Researcher: The target is a response regulator from Marinicauda: MPRSRPTVLVVEDDAIIALDMKSMLEQCGCVVMGPASSIERALTLLESETPDAGVLDINLREERIWPVARALHERGTPFVLASGYSRVEVDPAFQSAPLLSKPVLISDIRRGLARIGILKDGG

The starting nanobody is: QVQLVESGGGLVQAGGSLRLSCAASGSTSIIKSMGWYRQAPGKQRDFLAVILSDGRTGYADSVKGRFTISRDNAKNTAYLQMNSLKVEDTAVYYCAASSRSSLDFDYWGQGTQVTVSS

Computed backbone of the complex, before any changes:
């Protein structure tokens, strides 16, 4: 790569969806941190290093992503949210984050990353 | 706890096939996912494939179409069928398992060597 590849934290509890997201992010030129399947795992990863961005699934089994979103926000790390439900239960503090509807396509990832300033561009 | 033991590694010619087995023992009812990784000398451990208890599977892009993961639930055994092997597939292959349907694996085997000769 002619420049550093952005590192993106992925938090997603379903293994197959997590693999799909990893593949799409790698096709966009990113290095994936995780994927982490839980809030605890994601926060543990953040203890070791800070990613350039996050792609965060709002619903993790019986939990919501907000502790991870808050941890990224406090570090100045931008993120994109993903959900099967648009408009439902986005914490007001994070409503400016791009929200991707599942199923997430690679074009959605590119647009989301561009909106948060992570998009790798050709010029 | 869960113990994993890999078998089926060895030497194979490029273009050949090999099937790895991973037998789980102990508290196997808690296992929700099993997967395979490999590590070549001097490289990071690479994800290869995962199978969930509901039968769904996932693969790394680098091995799609060549590798197939399967599971025999009665034997608590996962398999990795590897076809069209290349010299680049030479590595120690590790089985992994998790109590979640996720890629965060809690249990690891000791590994089995696969060597692909040209």
């Amino acid at each position: 790569m002619p420049r550093s590849r952005p590192t993106v934290l992925v938090v997603e509890d379903d293994a197959i969806i997590a693999l799909d997201m990893k593949s799409m992010l790698e096709q966009c030129g990113c290095v994936v941190m995780g994927p982490a399947s839980s809030i605890e795992r994601a926060l543990t990863l953040l203890e070791s290093e800070t990613p350039d961005a996050g792609v965060l699934d709002i619903n993790l089994r019986e939990e919501r992503i907000w502790p991870v979103a808050r941890a990224l926000h406090e570090r100045g790390t931008p993120f994109v949210l993903a959900s099967g439900y648009s408009r439902v239960e986005v914490d007001p503090a994070f409503q400016s984050a791009p929200l991707l509807s599942k199923p997430v396509l690679i074009s959605d990832i590119r647009r989301g990353l561009a909106r948060i300033g992570i998009l790798k561009d050709g010029g | 706890q869960v113990q994993l033991v890999e078998s089926g590694g060895g030497l194979v010619q490029a273009g050949g096939s090999l099937r790895l087995s991973c037998a789980a023992s102990g508290s196997t009812s808690i296992i929700k996912s099993m997967g395979w990784y490999r590590q070549a000398p001097g490289k990071q451990r690479d994800f290869l494939a995962v199978i969930l208890s509901d039968g769904r599977t996932g693969y790394a892009d680098s091995v799609k179409g060549r590798f197939t993961i399967s599971r025999d639930n009665a034997k608590n055994t996962a398999y990795l069928q590897m076809n069209s092997l290349k010299v680049e597939d030479t590595a120690v292959y590790y089985c992994a398992a998790s109590s979640r349907s996720s890629l965060d694996f809690d249990y690891w085997g000791q590994g089995t060597q696969v060597t692909v000769s040209s």

Modeller: All structures, and all verdicts on whether a change helps or harms binding, are computed rather than measured.

Researcher: What does S101T/D104T do in the binder's CDR3?

Modeller: Predicted binding is far weaker, with no reliable placement on the target. In the starting design, our template, S101 makes a backbone hydrogen bond with target A15, while D104 hydrogen-bonds to target S37 and forms a salt bridge with R41. Threonine lacks that negative charge, a plausible cause.

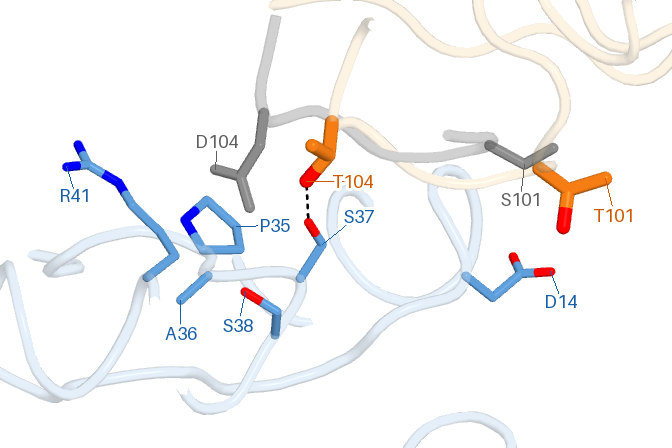
S101T/D104T near target D14, S37 and R41, with old side chains gray, new ones orange and target residues blue. In every panel, a dashed line is a polar contact in that particular model; some don't hold up in repeat predictions, and the text doesn't count them.

Researcher: And G58T/Y59W in CDR2?

Modeller: The modelled interface deteriorates sharply, leaving the binder's position uncertain. G58 only grazes the target's helical I16 and L19, and Y59 grazes L19. Such light contacts explain little, though there may be no room for extra bulk.

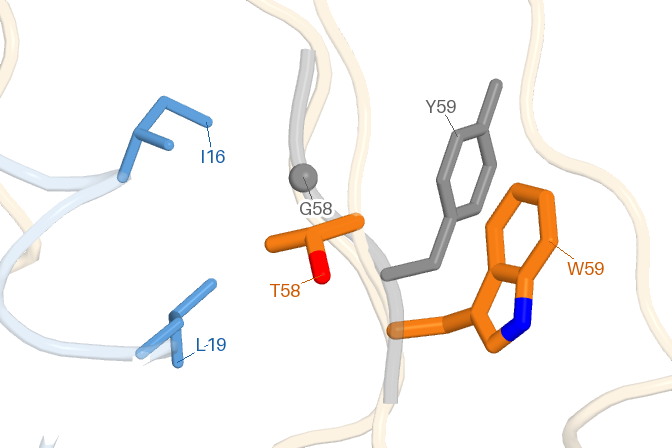
G58T/Y59W beside target I16 and L19.

Researcher: What about L103E/D104L in CDR3?

Modeller: It is expected to reduce affinity greatly, and no convincing complex forms. L103 rests against target A15 and L19, a nonpolar patch ill suited to glutamate, while leucine at 104 cannot pair with target R41. Either mismatch could be responsible.

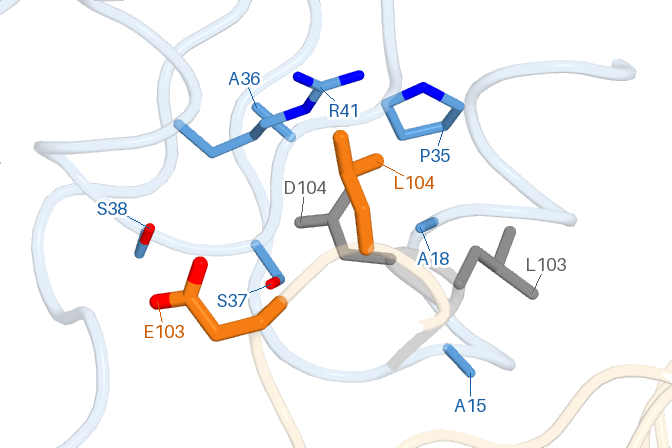
L103E/D104L overlaid on the template's pose, near target A15, S37 and R41.

Researcher: How does R100Y/D104N fare?

Modeller: The modelled interaction gets much weaker, without a settled arrangement. Tyrosine removes the positive charge that R100 holds near target R61, but asparagine, though similar in shape to aspartate, cannot form the salt bridge with target R41. That loss may outweigh any relief.

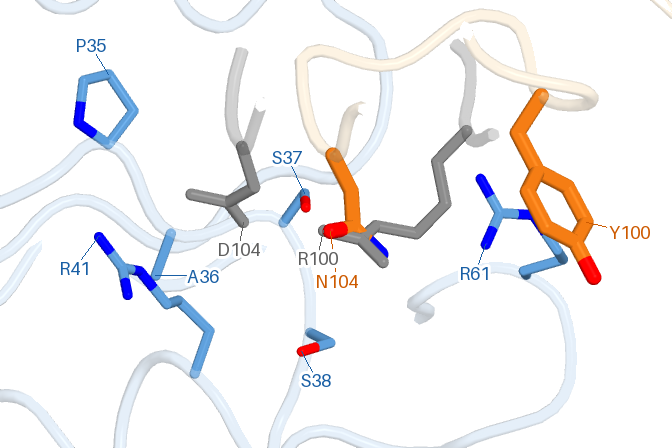
R100Y/D104N with target S37, R41 and R61.

Researcher: What happens with V50T/L103A, spanning CDR2 and CDR3?

Modeller: Predicted binding is much weaker, and the pose is unresolved. V50 lightly touches target I16 and L19, and threonine adds polarity there. Alanine removes most of the leucine that covers target A15 and L19, so lost hydrophobic contact is a likely explanation.

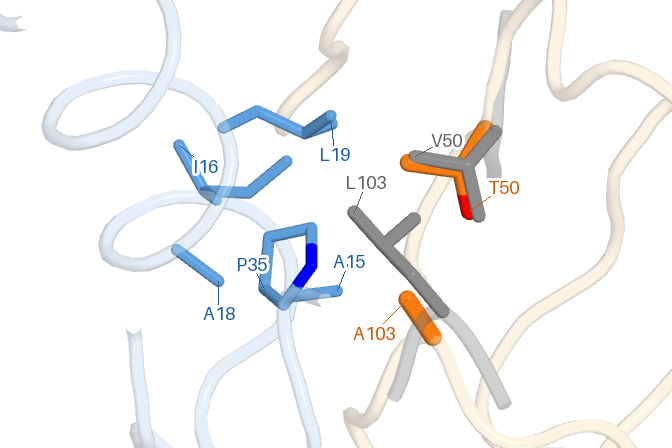
V50T/L103A facing target A15, I16 and L19.

Researcher: And Y59S/S102F, in the same loops?

Modeller: The modelled interface deteriorates badly, with no dependable fit. Serine removes the ring near target L19. S102 skims target D13, A15 and S37, where phenylalanine may be too large, but the variant does not separate these effects.

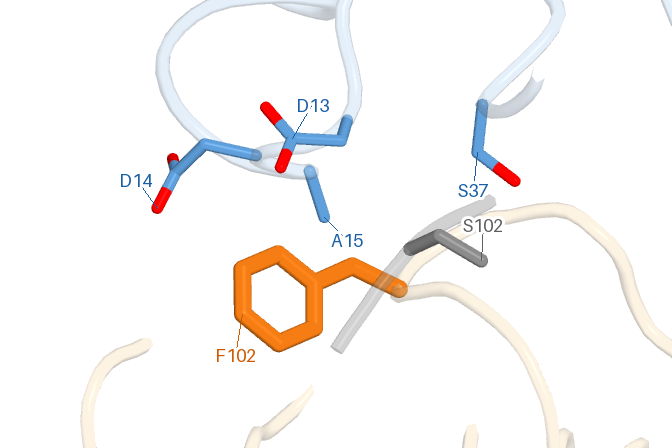
S102F superimposed on the template's pose, near target D13, A15 and S37.

Researcher: What does R100H/S101N/D104E do in CDR3?

Modeller: The modelled interface improves, and this becomes the template. H100 lies against target R61 and hydrogen-bonds to it, replacing a pairing of like charges. N101 retains the backbone bond to target A15. E104 keeps the bonds to target S37 and R41, and its longer side chain also meets A36. Binder V50 now presses on target A15. Easing repulsion while preserving the acid probably helps, though no replacement is isolated.

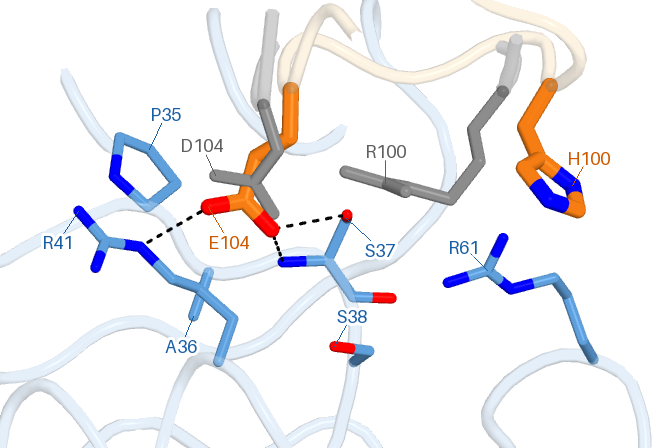
R100H/D104E with target A36, S37, R41 and R61.

Researcher: How about V50T/N101W/E104V?

Modeller: This is expected to reduce affinity severely, and the binder finds no clear position. Valine cannot reproduce E104's side-chain bonds to target S37 and R41. Polar T50 near target A15, or bulky W101, could also contribute.

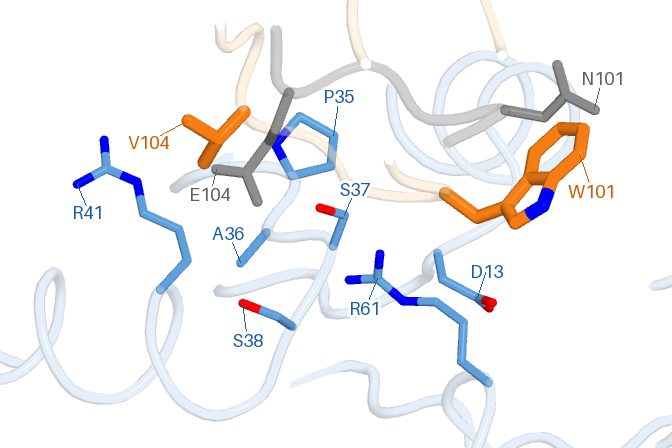
N101W/E104V laid onto the template's pose, near target D13, S37 and R41.

Researcher: And S98G/S102G in CDR3?

Modeller: Predicted binding is stronger, so both replacements join the template. Where S102 only brushed the target, G102 forms a backbone hydrogen bond with its D13, and binder L103 gains contact with target P35. Position 98 has no steady target contact before or after. Glycine's conformational freedom may let the loop settle closer.

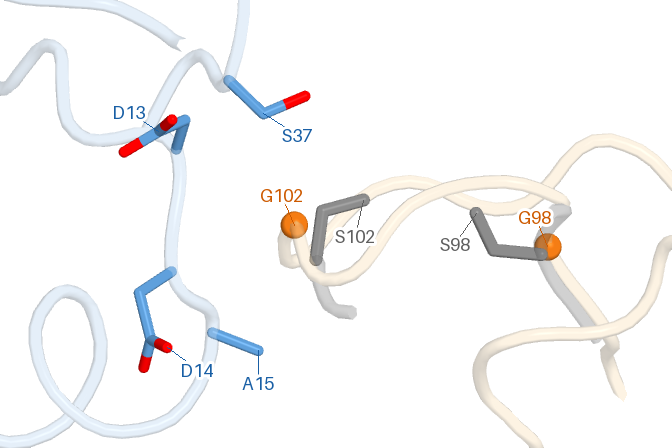
S98G/S102G with target D13, A15 and S37.

Researcher: What comes of V50I/G58L in CDR2?

Modeller: The modelled interaction gets far weaker, with no trustworthy pose. Both template residues lightly touch target I16 and L19. The replacements are nonpolar like that surface, but larger, which suggests crowding.

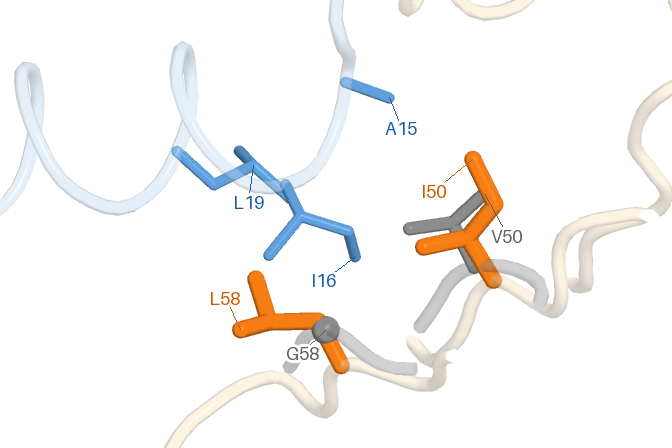
V50I/G58L beside target A15, I16 and L19.

Researcher: What about V50T/L103Y?

Modeller: Predicted binding is weaker. T50 makes the same glancing contacts as valine. Y103 still lies against target L19 and P35 but loses leucine's packing on A15, so the ring may fit this patch less well. A cost from T50 remains possible.

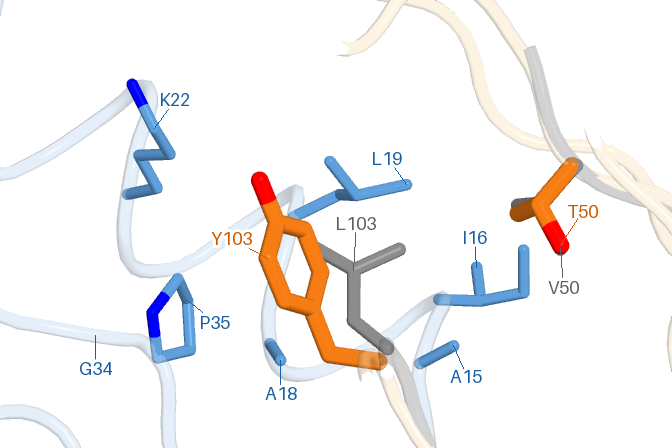
V50T/L103Y near target A15, L19 and P35.

Researcher: And N101M/L103N?

Modeller: The modelled interface deteriorates. M101 preserves the backbone bond to target A15. N103 also contacts A15 but gives up target L19 and P35, probably because a polar amide substitutes poorly for leucine. The binder's framework D61 also loses its hydrogen bond to target S23.

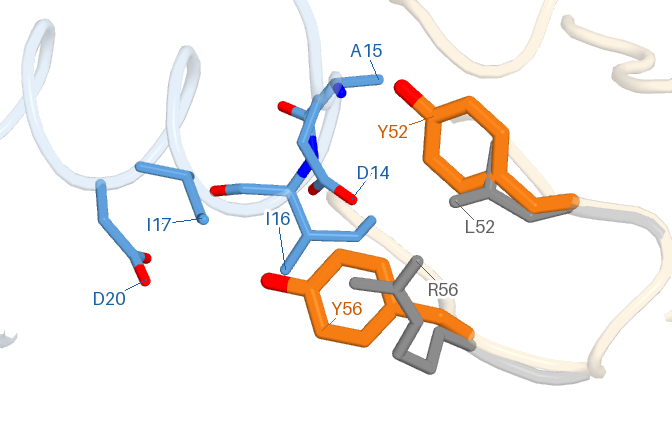
TEMPLATE pose with L52Y/R56Y, from a separate variant, overlaid near target D14 and I16.

Researcher: What of L52Y/R56Y/G102I, which precedes N101M/L103N on that same template?

Modeller: Predicted binding is far weaker, with no stable placement. In CDR2, L52 and R56 rest on target I16, and R56 forms a salt bridge with target D14 that tyrosine cannot make. Isoleucine at 102 may also disturb the backbone bond to target D13.

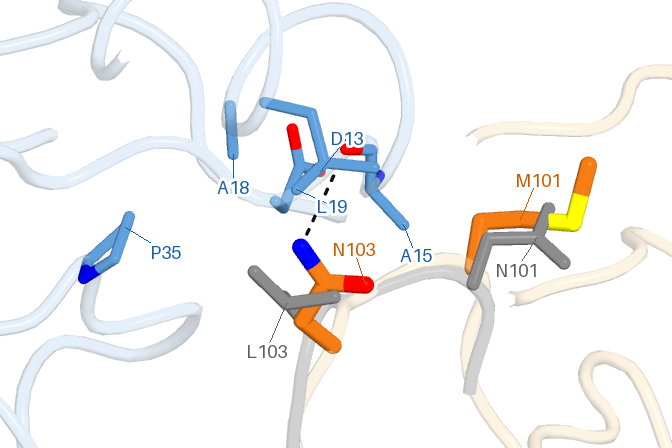
The separate variant N101M/L103N near target A15, L19 and P35.

Researcher: How does L52M/G58R fare?

Modeller: It is expected to reduce affinity. M52 keeps target I16 and adds A15, while R58 meets target L19 and forms a salt bridge with D20. However, binder D61 loses its hydrogen bond to target S23, along with its proximity to like-charged E26. The new contacts may come at the price of shifting the framework.

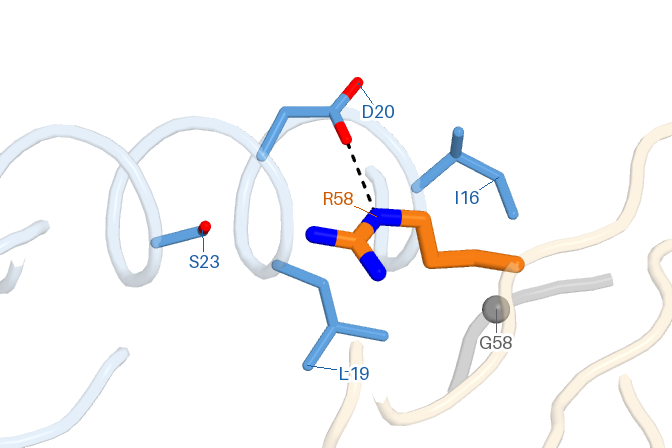
G58R with target L19, D20 and S23.

Researcher: And T57L/G58V?

Modeller: The modelled interface deteriorates greatly, and the pose becomes uncertain. T57 and G58 only skim target I16. Every variant replacing G58 fares worse, suggesting a need for glycine, although each carries another change.

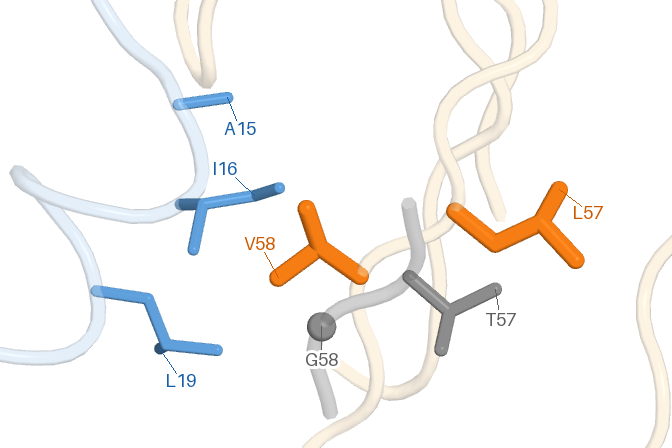
T57L/G58V beside target I16 and L19.

Researcher: What does N101F/G102F/L103P do?

Modeller: The modelled interaction gets much weaker, with no credible complex. This stretch supplies the backbone bonds to target A15 and D13 and the packing against L19 and P35. Aromatic bulk and a rigid proline probably distort it.

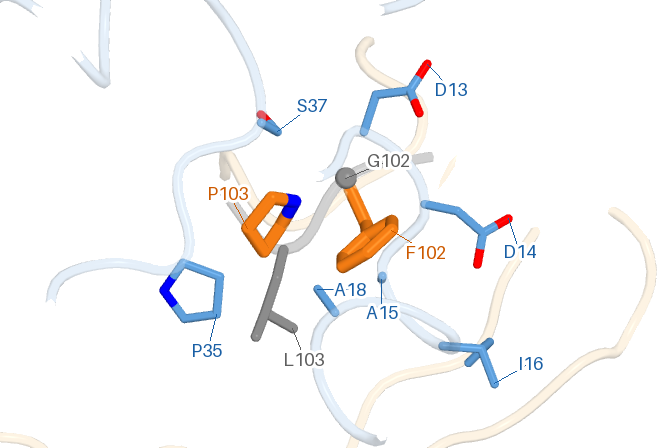
G102F/L103P overlaid on the template's pose, near target D13, A15 and P35.

Researcher: And G102S/E104I?

Modeller: Predicted binding is far weaker, without a clear pose. Earlier templates accommodate S102, though without the backbone bond to target D13. Suspicion therefore falls more on isoleucine, which cannot make glutamate's bonds to target S37 and R41.

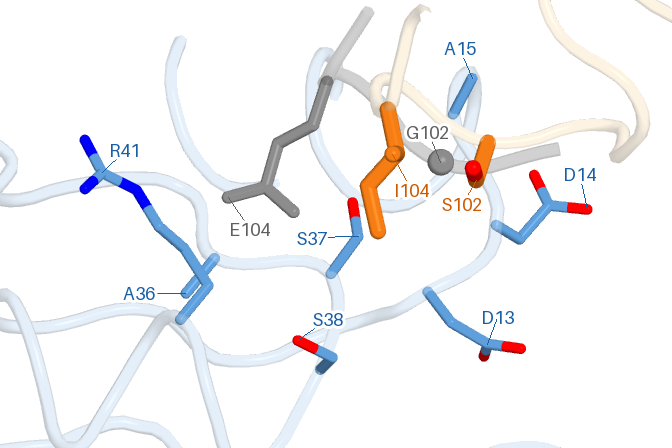
G102S/E104I near target D13, S37 and R41.

Researcher: How about T57S/N101I?

Modeller: It is expected to enhance affinity, and becomes the template. S57 grazes target I16 just as threonine did. I101 keeps the backbone bond to target A15 and adds packing against D14, a plausible source of the gain, though T57S could contribute.

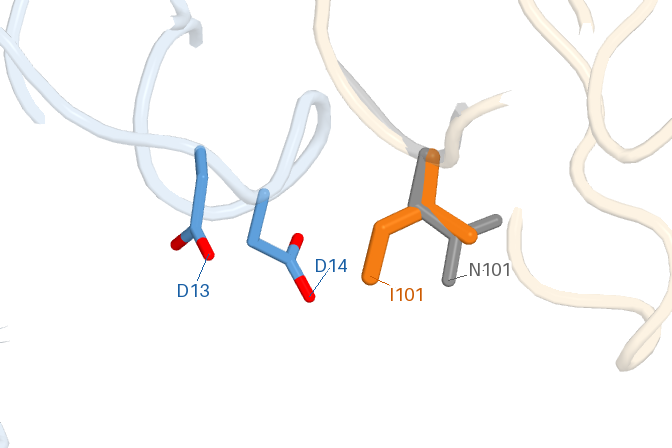
N101I beside target D13 and D14.

Researcher: Which design is best overall?

Modeller: The latest template, carrying T57S/S98G/R100H/S101I/S102G/D104E, has far stronger predicted binding than the start and a confidently modelled interface: QVQLVESGGGLVQAGGSLRLSCAASGSTSIIKSMGWYRQAPGKQRDFLAVILSDGRSGYADSVKGRFTISRDNAKNTAYLQMNSLKVEDTAVYYCAAGSHIGLEFDYWGQGTQVTVSS

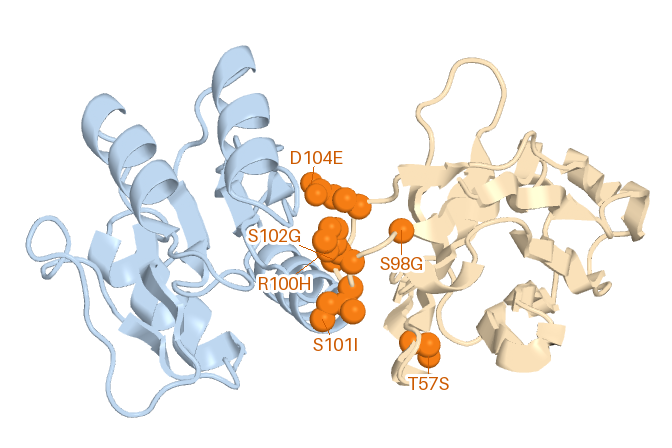
The final complex, with the target pale blue, the binder pale orange and side chains differing from the start as orange spheres.

Researcher: What does this target want from a binder?

Modeller: The predictions favor a CDR3 with an acid at 104 for target S37 and R41, and leucine at 103 for target A15, L19 and P35. They favor glycine at 102 and isoleucine at 101, whose backbones bond to target D13 and A15, and histidine over arginine at 100 beside target R61. Elsewhere, the best design retains nonpolar F47 and L52 against target L19 and I16, positive R56 for target D14, and D61 hydrogen-bonded to target S23.

Since replacements always come in combination, these preferences are inferences. The predictions argue against removing the charge at 104, putting polar or small residues at 103, and adding bulk at 58 or 102.